The target is a TerB family tellurite resistance protein from Bacteroidota.

Target sequence: MTEEYKVLSQEEYETLKNAISWITILVAGADDNIDPQETEWAEKLANIRAFSLDEELKSYYTDVGVDFQERLHKMIADMPDDKDERAEILTKELSKLNPILAKLETSVGALLYESFTSFAKHVAKASGGFLRFFSISAEEKKVIQLNMIDPIEYHPDV

Starting binder sequence: HETPRELLIRITEAIVMRILGIRPGERKPTPDQQDFLESAQLKALSILDRALRIARGEGPEEALQ

The predicted pose of the binder on its target:
């Protein structure tokens, strides 16, 4: 955990790491069944970001990637089978990110917020949606906006 | 020492950045350019993994095609 995240308690940082798994389940399960292809793409994306991103997000995605599939499968096993019940639970869990993101430097919080929404879009594309000419479902289009997370903007110059 | 998958991620980045007209270290991609880059990297890794599974004779990967 790099210096940018040391303002967070260990519990808060674990919750922040859970965000990627919650987003994966929310998007992959939006149409009903969770698609194994989407969970594999989510893991690949976390690993790509852990290798490619700058220090603010690199450390975070490195930590996410360490046990991604194990963490994800445990969370899925604890979820109800009903997609609407899952979405309701995940919405509540993801909304817990708002006070956590607010503790971070605004530049870091904005980077995380943007990375979460882009992550959601990539998971939706893995279902054969966007890359097959607008086949992302209406449910997926709504969930990838991540409306339960308050937008964070950072404008260092104007 | 860089793993083969990390090498593919880096090579794909170099190719995409050249396509986008961004020289090494010049500037960061815009959010839309970053999404495009990540899509290319995801596709490259997925194709490599499928090709390696087929070459090893593993599973019904061909049945999914």
């Amino acid at each position: 955990m790099t210096e940018e995240y040391k303002v967070l308690s260990q519990e808060e940082y674990e919750t922040l790491k859970n965000a990627i798994s919650w987003i994966t389940i929310l998007v992959a399960g939006a149409d009903d069944n969770i698609d194994p292809q989407e969970t594999e793409w989510a893991e690949k994306l976390a690993n790509i970001r852990a290798f490619s991103l700058d220090e603010e997000l690199k450390s975070y995605y490195t930590d996410v990637g360490v046990d991604f599939q194990e963490r994800l499968h445990k969370m899925i096993a604890d979820m109800p089978d009903d997609k609407d019940e899952r979405a309701e639970i995940l919405t509540k869990e993801l909304s817990k990110l708002n006070p956590i993101l607010a503790k971070l430097e605004t530049s870091v919080g904005a980077l995380l917020y943007e990375s979460f929404t882009s992550f959601a879009k990539h998971v939706a594309k893995a279902s054969g949606g966007f890359l097959r000419f607008f086949s992302i479902s209406a449910e997926e289009k709504k969930v990838i906006q991540l409306n339960m997370i308050d937008p964070i903007e950072y404008h260092p110059d104007v | 020492h860089e793993t083969p998958r990390e090498l593919l991620i880096r090579i794909t980045e170099a190719i995409v950045m050249r396509i986008l007209g961004i020289r090494p270290g010049e500037r960061k991609p815009t959010p839309d350019q970053q999404d495009f880059l990540e899509s290319a990297q995801l596709k490259a890794l997925s194709i490599l993994d499928r090709a390696l599974r087929i070459a090893r004779g593993e599973g019904p990967e061909e049945a999914l095609q």

All structures and binding effects described here are computed predictions, and none has been measured.

## Mutant 1: position 43

Isoleucine in place of Lys43, in the binder's second helix, gives a predicted gain over the starting design. The lysine lies against the target's Trp41, whereas the isoleucine meets Phe134 in a target loop. A branched hydrocarbon probably suits these aromatic surroundings because it can shelter from water with no charge to accommodate. This mutant becomes the reference, the best design so far, on which further substitutions are made.

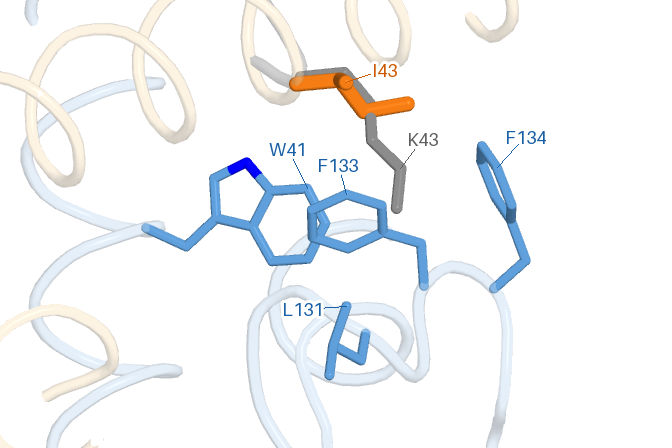
Isoleucine (orange) in place of the binder's Lys43 (gray), with target residues Trp41, Leu131, Phe133 and Phe134 in blue. In every panel, a dashed line is a polar contact in that particular model; the description keeps to bonds found in a majority of the models.

## Mutant 2: positions 6 and 47

With aspartate in place of Glu6 and glutamine in place of Ile47, predicted binding is weaker. Position 6, in the first helix, still touches the target's Phe51, and neither residue at 47 has a lasting target contact. Elsewhere, the binder's Ile43 leaves the target's Phe134, and its Arg53 loses a salt bridge to the target's Glu40. The harm may be indirect, but it cannot be assigned to either substitution. The reference stands.

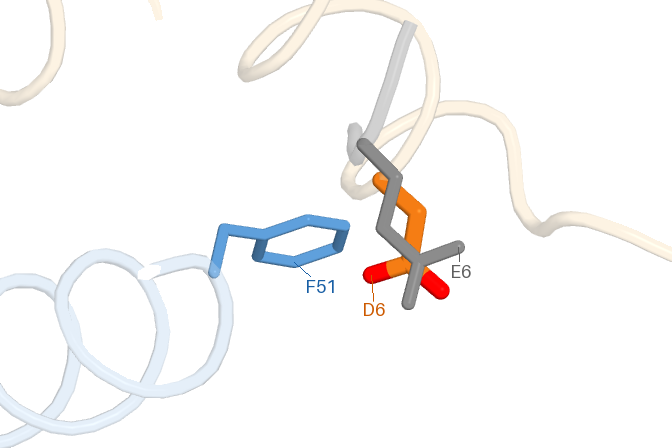
Aspartate in place of the binder's Glu6, beside the target's Phe51.

## Mutant 3: positions 38 and 42

Lysine in place of Glu38, together with phenylalanine in place of Leu42, brings a large predicted loss. Both sit in the second helix. Glu38 forms a salt bridge with the target's Arg49 and a hydrogen bond with His122, and rests against the target's Leu45. Lysine keeps only a contact with Arg49, bringing like charges together.

Leu42 nestles among the target's Trp41, Lys44, Leu45, Ile48 and His122. The larger ring gives up Ile48 and His122 and reaches Ala126 and Phe133 instead. Charge reversal and altered fit are both plausible causes, and new contacts from the binder's Asp35 to the target's Lys121 and His122 do not compensate. Neither substitution is kept.

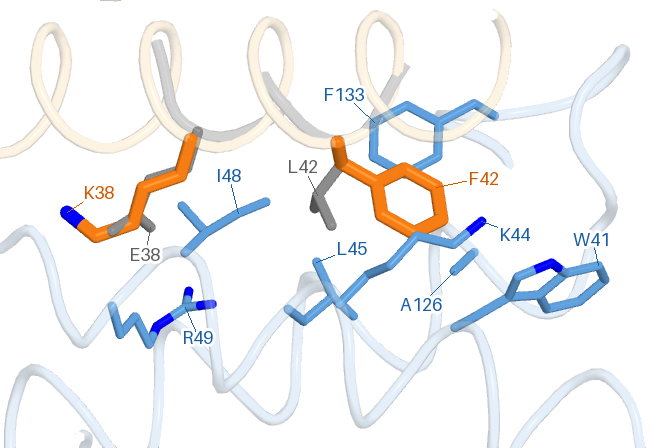
Phenylalanine in place of the binder's Leu42 and lysine in place of Glu38, with target residues including Trp41, Leu45, Ile48, Arg49 and Phe133.

## Mutant 4: position 10

Glutamine in place of Arg10 is predicted to be harmful. From the first helix, the arginine lies against the target's Phe51, while glutamine finds no consistent partner. Arginine's long chain and flat, charged tip are well suited to an aromatic ring, and the shorter amide probably cannot cover it in the same way. Arg10 stays.

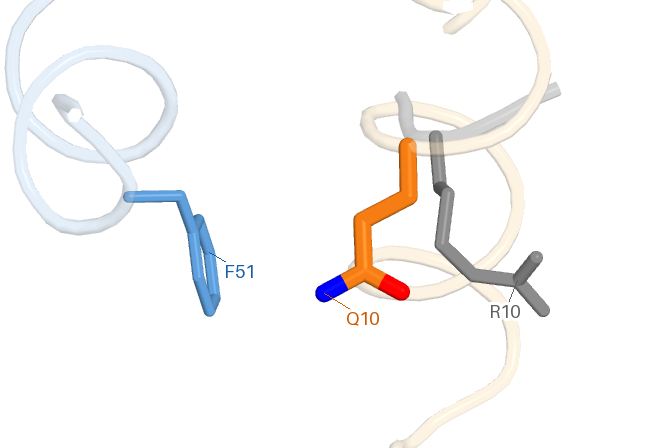
Glutamine in place of the binder's Arg10, near the target's Phe51.

## Mutant 5: positions 9 and 42

Predicted affinity falls sharply with asparagine in place of Ile9 and isoleucine in place of Leu42. Ile9, in the first helix, covers the target's Ile48 and Phe51, which the small, polar asparagine only grazes. Isoleucine at 42 keeps most of leucine's neighbors but loses the target's His122, and the binder's Glu38 no longer rests against that histidine either. Reduced nonpolar cover and a shift in side-chain branching could each contribute. The reference is unchanged.

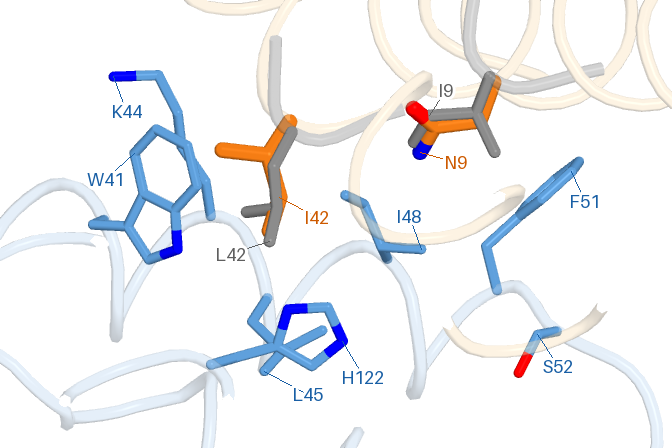
Isoleucine in place of the binder's Leu42 and asparagine in place of Ile9, with target residues including Trp41, Ile48, Phe51 and His122.

## Mutant 6: positions 46 and 59

The calculation favors aspartate in place of Ser46 combined with threonine in place of Gly59. Ser46, in the second helix, only brushes the target's Trp41 and Lys44. Aspartate settles against the tryptophan and forms a salt bridge with the lysine, although the bridge from the binder's Arg53 to the target's Glu40 disappears.

Position 59 lies in a loop and has no lasting target contact as either residue. The new charge pair is therefore the likelier source of the gain, though the substitutions are not tested separately. Both are carried forward with Ile43 as the new reference.

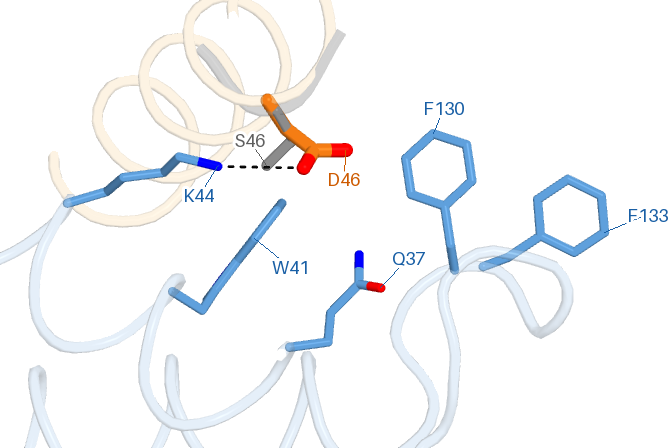
Aspartate in place of the binder's Ser46, with target residues including Gln37, Trp41 and Lys44.

## Mutant 7: positions 43 and 45

Tyrosine in place of Ile43, with glutamine in place of the binder's Leu45, makes predicted binding much weaker. The tyrosine touches the target's Trp41 and Phe130 instead of Phe134. The leucine, in the second helix, spans the target's Lys44 and Ile48, but glutamine retains only Lys44. A polar amide is probably a poor partner for Ile48, and the bulky ring at 43 may also cost something. Both substitutions are discarded.

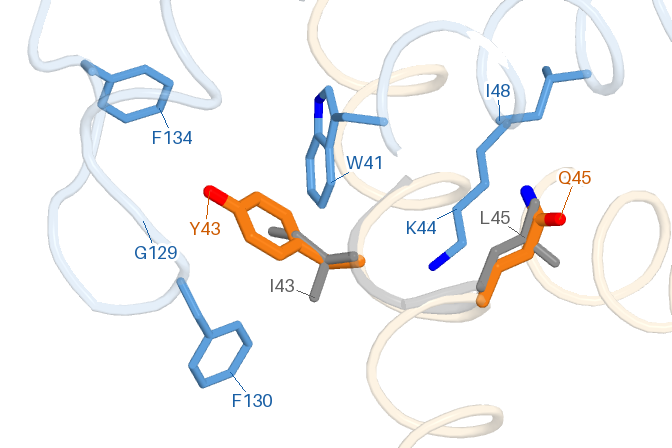
Tyrosine in place of the binder's Ile43 and glutamine in place of its Leu45, with target residues including Trp41, Lys44, Ile48, Phe130 and Phe134.

## Mutant 8: position 49

Tryptophan in place of Asp49 is strongly disfavored by the calculation. The aspartate, in the second helix, forms a salt bridge with the target's Lys44, as the binder's Asp46 does. Tryptophan makes only glancing contact with the target's Glu40 and Lys44. It appears to sacrifice a charge pair without finding a surface on which to bury its ring. The reference keeps Asp49.

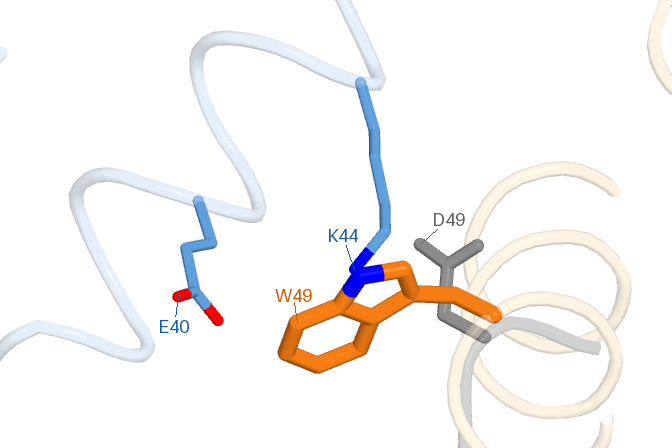
Tryptophan in place of the binder's Asp49, near the target's Glu40 and Lys44.

## Mutant 9: position 42

A large predicted loss follows from arginine in place of Leu42. The complex can no longer be modelled with confidence, so no new contacts can be described. Leucine occupies a largely nonpolar site formed by the target's Trp41, Leu45 and Ile48, with Lys44 and His122 alongside. A long, positively charged side chain is probably hard to accommodate there. Leucine is retained.

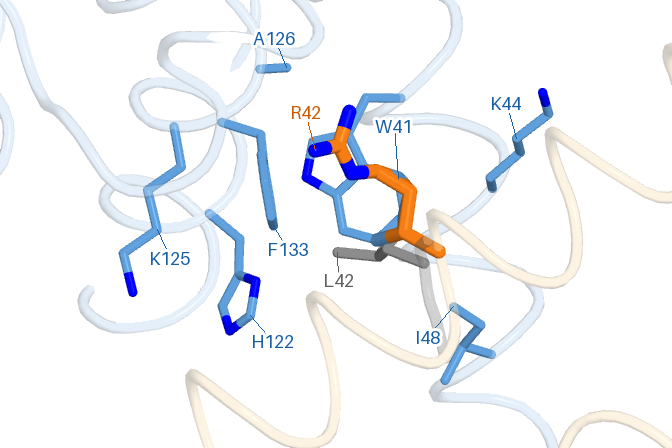
Arginine in place of the binder's Leu42, with target residues including Trp41, Lys44, Ile48 and His122.

## Mutant 10: positions 2 and 45

Aspartate in place of Glu2 and phenylalanine in place of the binder's Leu45 are together predicted to be very harmful. Either acid at position 2, in the opening loop, just skims the target's Phe51. Phenylalanine keeps leucine's partners, the target's Lys44 and Ile48, but the binder's Ile43 loses Phe134. The larger ring may displace the helix, although the contacts do not fully explain so great a loss. The reference stays as it is.

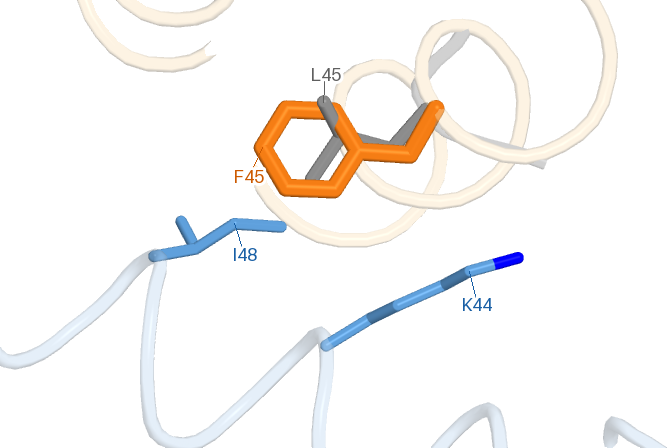
Phenylalanine in place of the binder's Leu45, beside the target's Lys44 and Ile48.

## Mutant 11: positions 38 and 49

With methionine in place of Glu38 and asparagine in place of Asp49, predicted affinity falls steeply. The model yields no reliable arrangement of the complex. Both original residues are acids that form salt bridges, Glu38 to the target's Arg49 and Asp49 to the target's Lys44. Neutral side chains cannot supply those bridges, which is a likely explanation, though each substitution's share is unknown. Both acids remain in the reference.

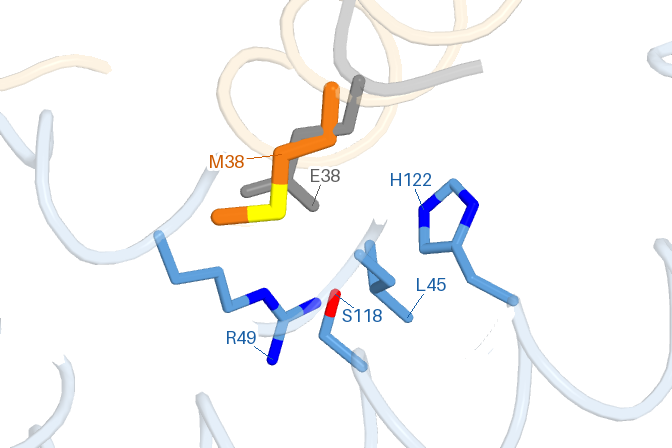
Methionine in place of the binder's Glu38, with the target's Leu45, Arg49, Ser118 and His122.

## Mutant 12: position 41

Predicted binding is much weaker with leucine in place of Gln41. Both side chains reach from the second helix to the target's Ile48, and the only contact lost is between the binder's Leu45 and the target's Lys44. Leucine's branched shape may disturb the neighboring fit, but the contacts leave the size of the effect unexplained. A nonpolar partner does not guarantee that a more hydrophobic residue will help. Gln41 is kept.

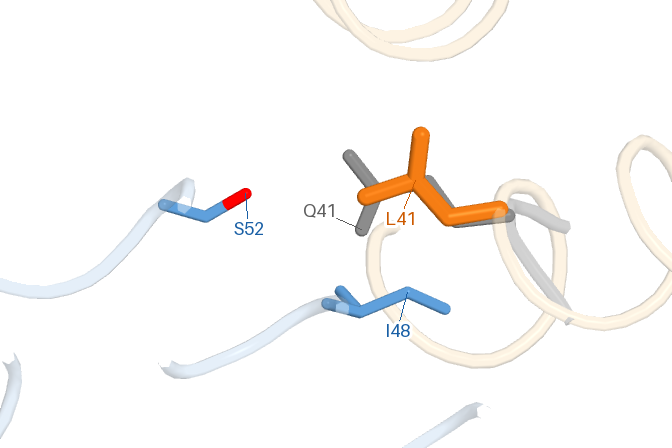
Leucine in place of the binder's Gln41, near the target's Ile48 and Ser52.

## Mutant 13: position 38

Leucine in place of Glu38 produces a large predicted loss. It fits against the target's Leu45, Ile48 and His122, but offers neither the salt bridge to Arg49 nor the hydrogen bond to His122. The binder's Asp35 also rearranges, giving up a salt bridge to the target's Lys125, bonding to Ser118, and holding His122 through a backbone hydrogen bond instead. Nonpolar contact seems unable to replace this polar network, and the substitution is dropped.

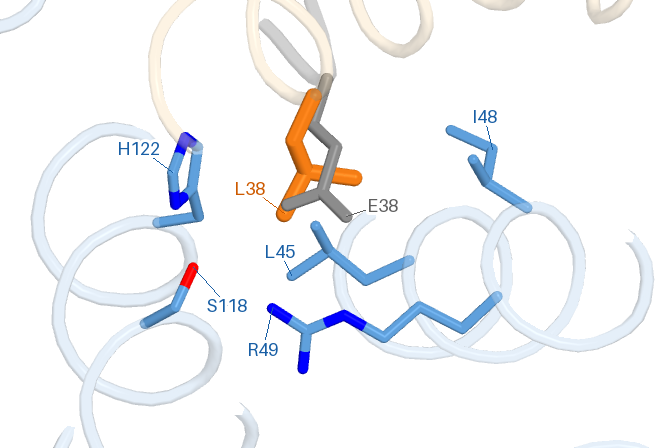
Leucine in place of the binder's Glu38, with the target's Leu45, Ile48, Arg49, Ser118 and His122.

## Mutant 14: position 50

The calculation disfavors threonine in place of Arg50. The arginine extends from the second helix to form a hydrogen bond with the target's Gln37, whereas threonine makes no lasting contact. Threonine can form hydrogen bonds too, but it is probably too short to span this gap. The reference retains arginine.

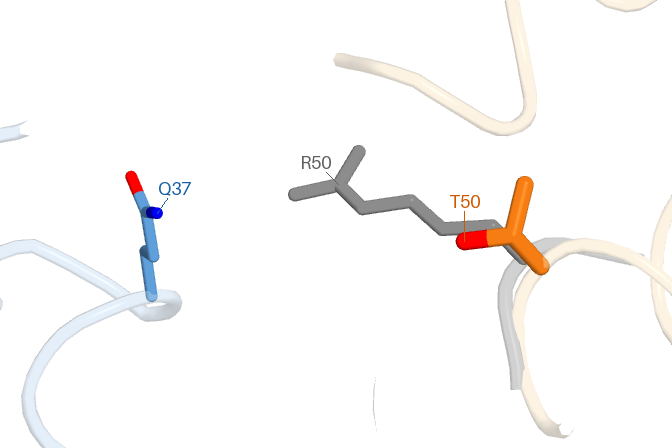
Threonine in place of the binder's Arg50, near the target's Gln37.

## Mutant 15: positions 35 and 38

Asparagine in place of Asp35, along with tyrosine in place of Glu38, lowers predicted affinity greatly. Asp35, in the second helix, has a hydrogen bond to the target's His122 and a salt bridge to Lys125. Asparagine loses the bridge, bonds to Ser118 and keeps hold of His122 through a backbone hydrogen bond.

Tyrosine lies against the target's Ile48, Arg49 and His122 without glutamate's polar bonds, and the binder's Leu42 parts from Ile48 and His122. Lost charge pairing and crowding by the ring may both matter. Neither substitution is adopted.

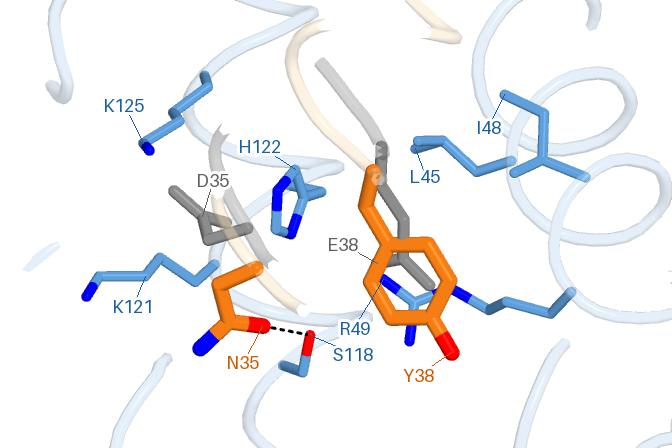
Tyrosine in place of the binder's Glu38 and asparagine in place of Asp35, with target residues including Arg49, Ser118, His122 and Lys125.

## Mutant 16: position 6

For phenylalanine in place of Glu6, the result is a predicted loss. Both residues touch the target's Phe51, so the contacts offer no clear reason. Pairing aromatic rings brings no net benefit here, and glutamate remains in the reference.

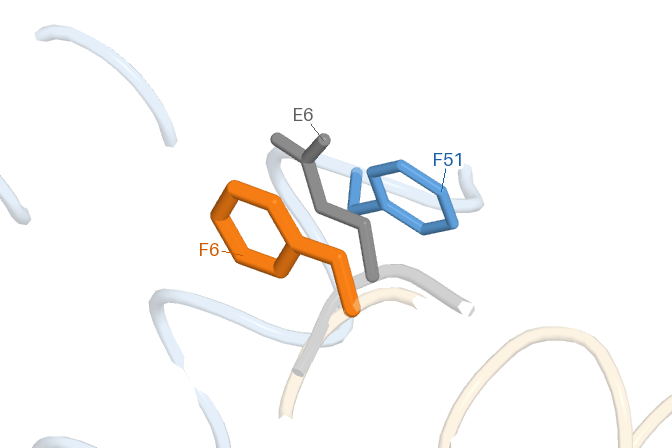
Phenylalanine in place of the binder's Glu6, beside the target's Phe51.

## Mutant 17: position 38

Glutamine in place of Glu38 is predicted to be very harmful. Nearly identical in shape, it still touches the target's Leu45 and Arg49. However, the salt bridge to Arg49 gives way to a hydrogen bond, and the contacts with His122 vanish. This close comparison suggests that the negative charge itself matters, consistent with every other replacement tried at this position. Glu38 stays.

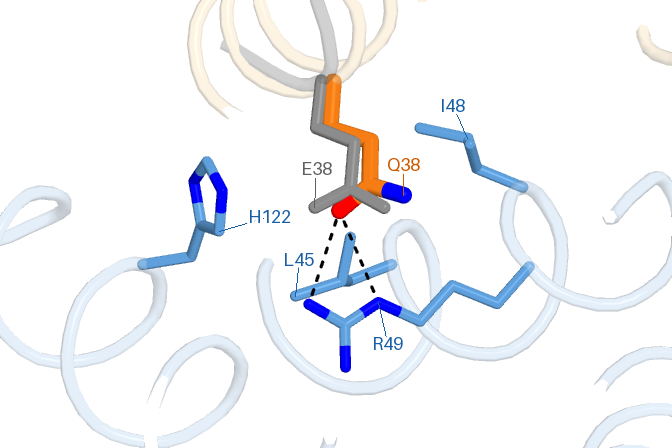
Glutamine in place of the binder's Glu38, with the target's Leu45, Ile48, Arg49 and His122.

## The final design and its interface

The best design overall is mutant 6, which differs from the start by Ile43, Asp46 and Thr59. Its interface is modelled with confidence, and its predicted binding is much stronger than that of the starting design.

Final binder sequence: HETPRELLIRITEAIVMRILGIRPGERKPTPDQQDFLESAQLIALDILDRALRIARGETPEEALQ

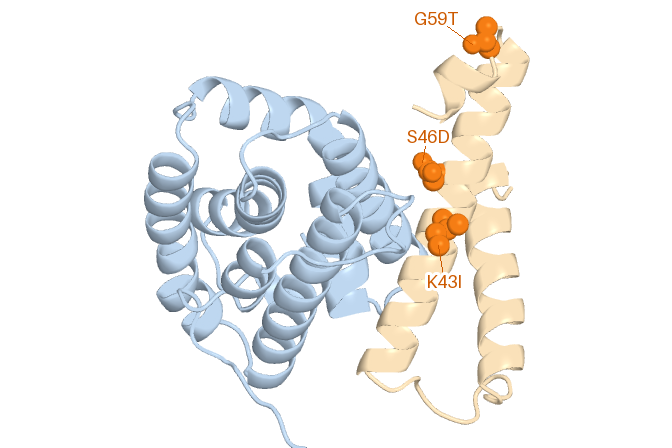
The final complex, with the target in pale blue, the binder in pale orange and the side chains that differ from the start as orange spheres.

The predictions favor a closely fitted nonpolar center supported by acids. The binder's second helix carries most of the interface, with Leu42 in the site around the target's Trp41, Leu45 and Ile48. Beside it, the binder's Leu45 and Gln41 cover the target's Ile48, and its Ile43 reaches Phe134. From the first helix, Glu6, Ile9 and the long Arg10 gather around the target's Phe51.

Among the acids, the evidence is strongest for the binder's Glu38, facing the target's Arg49 and His122, and Asp49, facing the target's Lys44. Asp46 and Asp35 pair with the target's Lys44 and Lys125, though each is tested only alongside another substitution. The binder's Arg50 supplies the reach to bond with the target's Gln37, while its Lys28 bridges to Asp54 and is never varied.

The calculations argue against neutralizing the acids that form salt bridges, putting a positive charge at binder position 42, or shortening the arginines at 10 and 50. They also discourage adding bulk or hydrophobicity for its own sake: every mutant that introduces an aromatic side chain is disfavored, as is leucine at 38 or 41.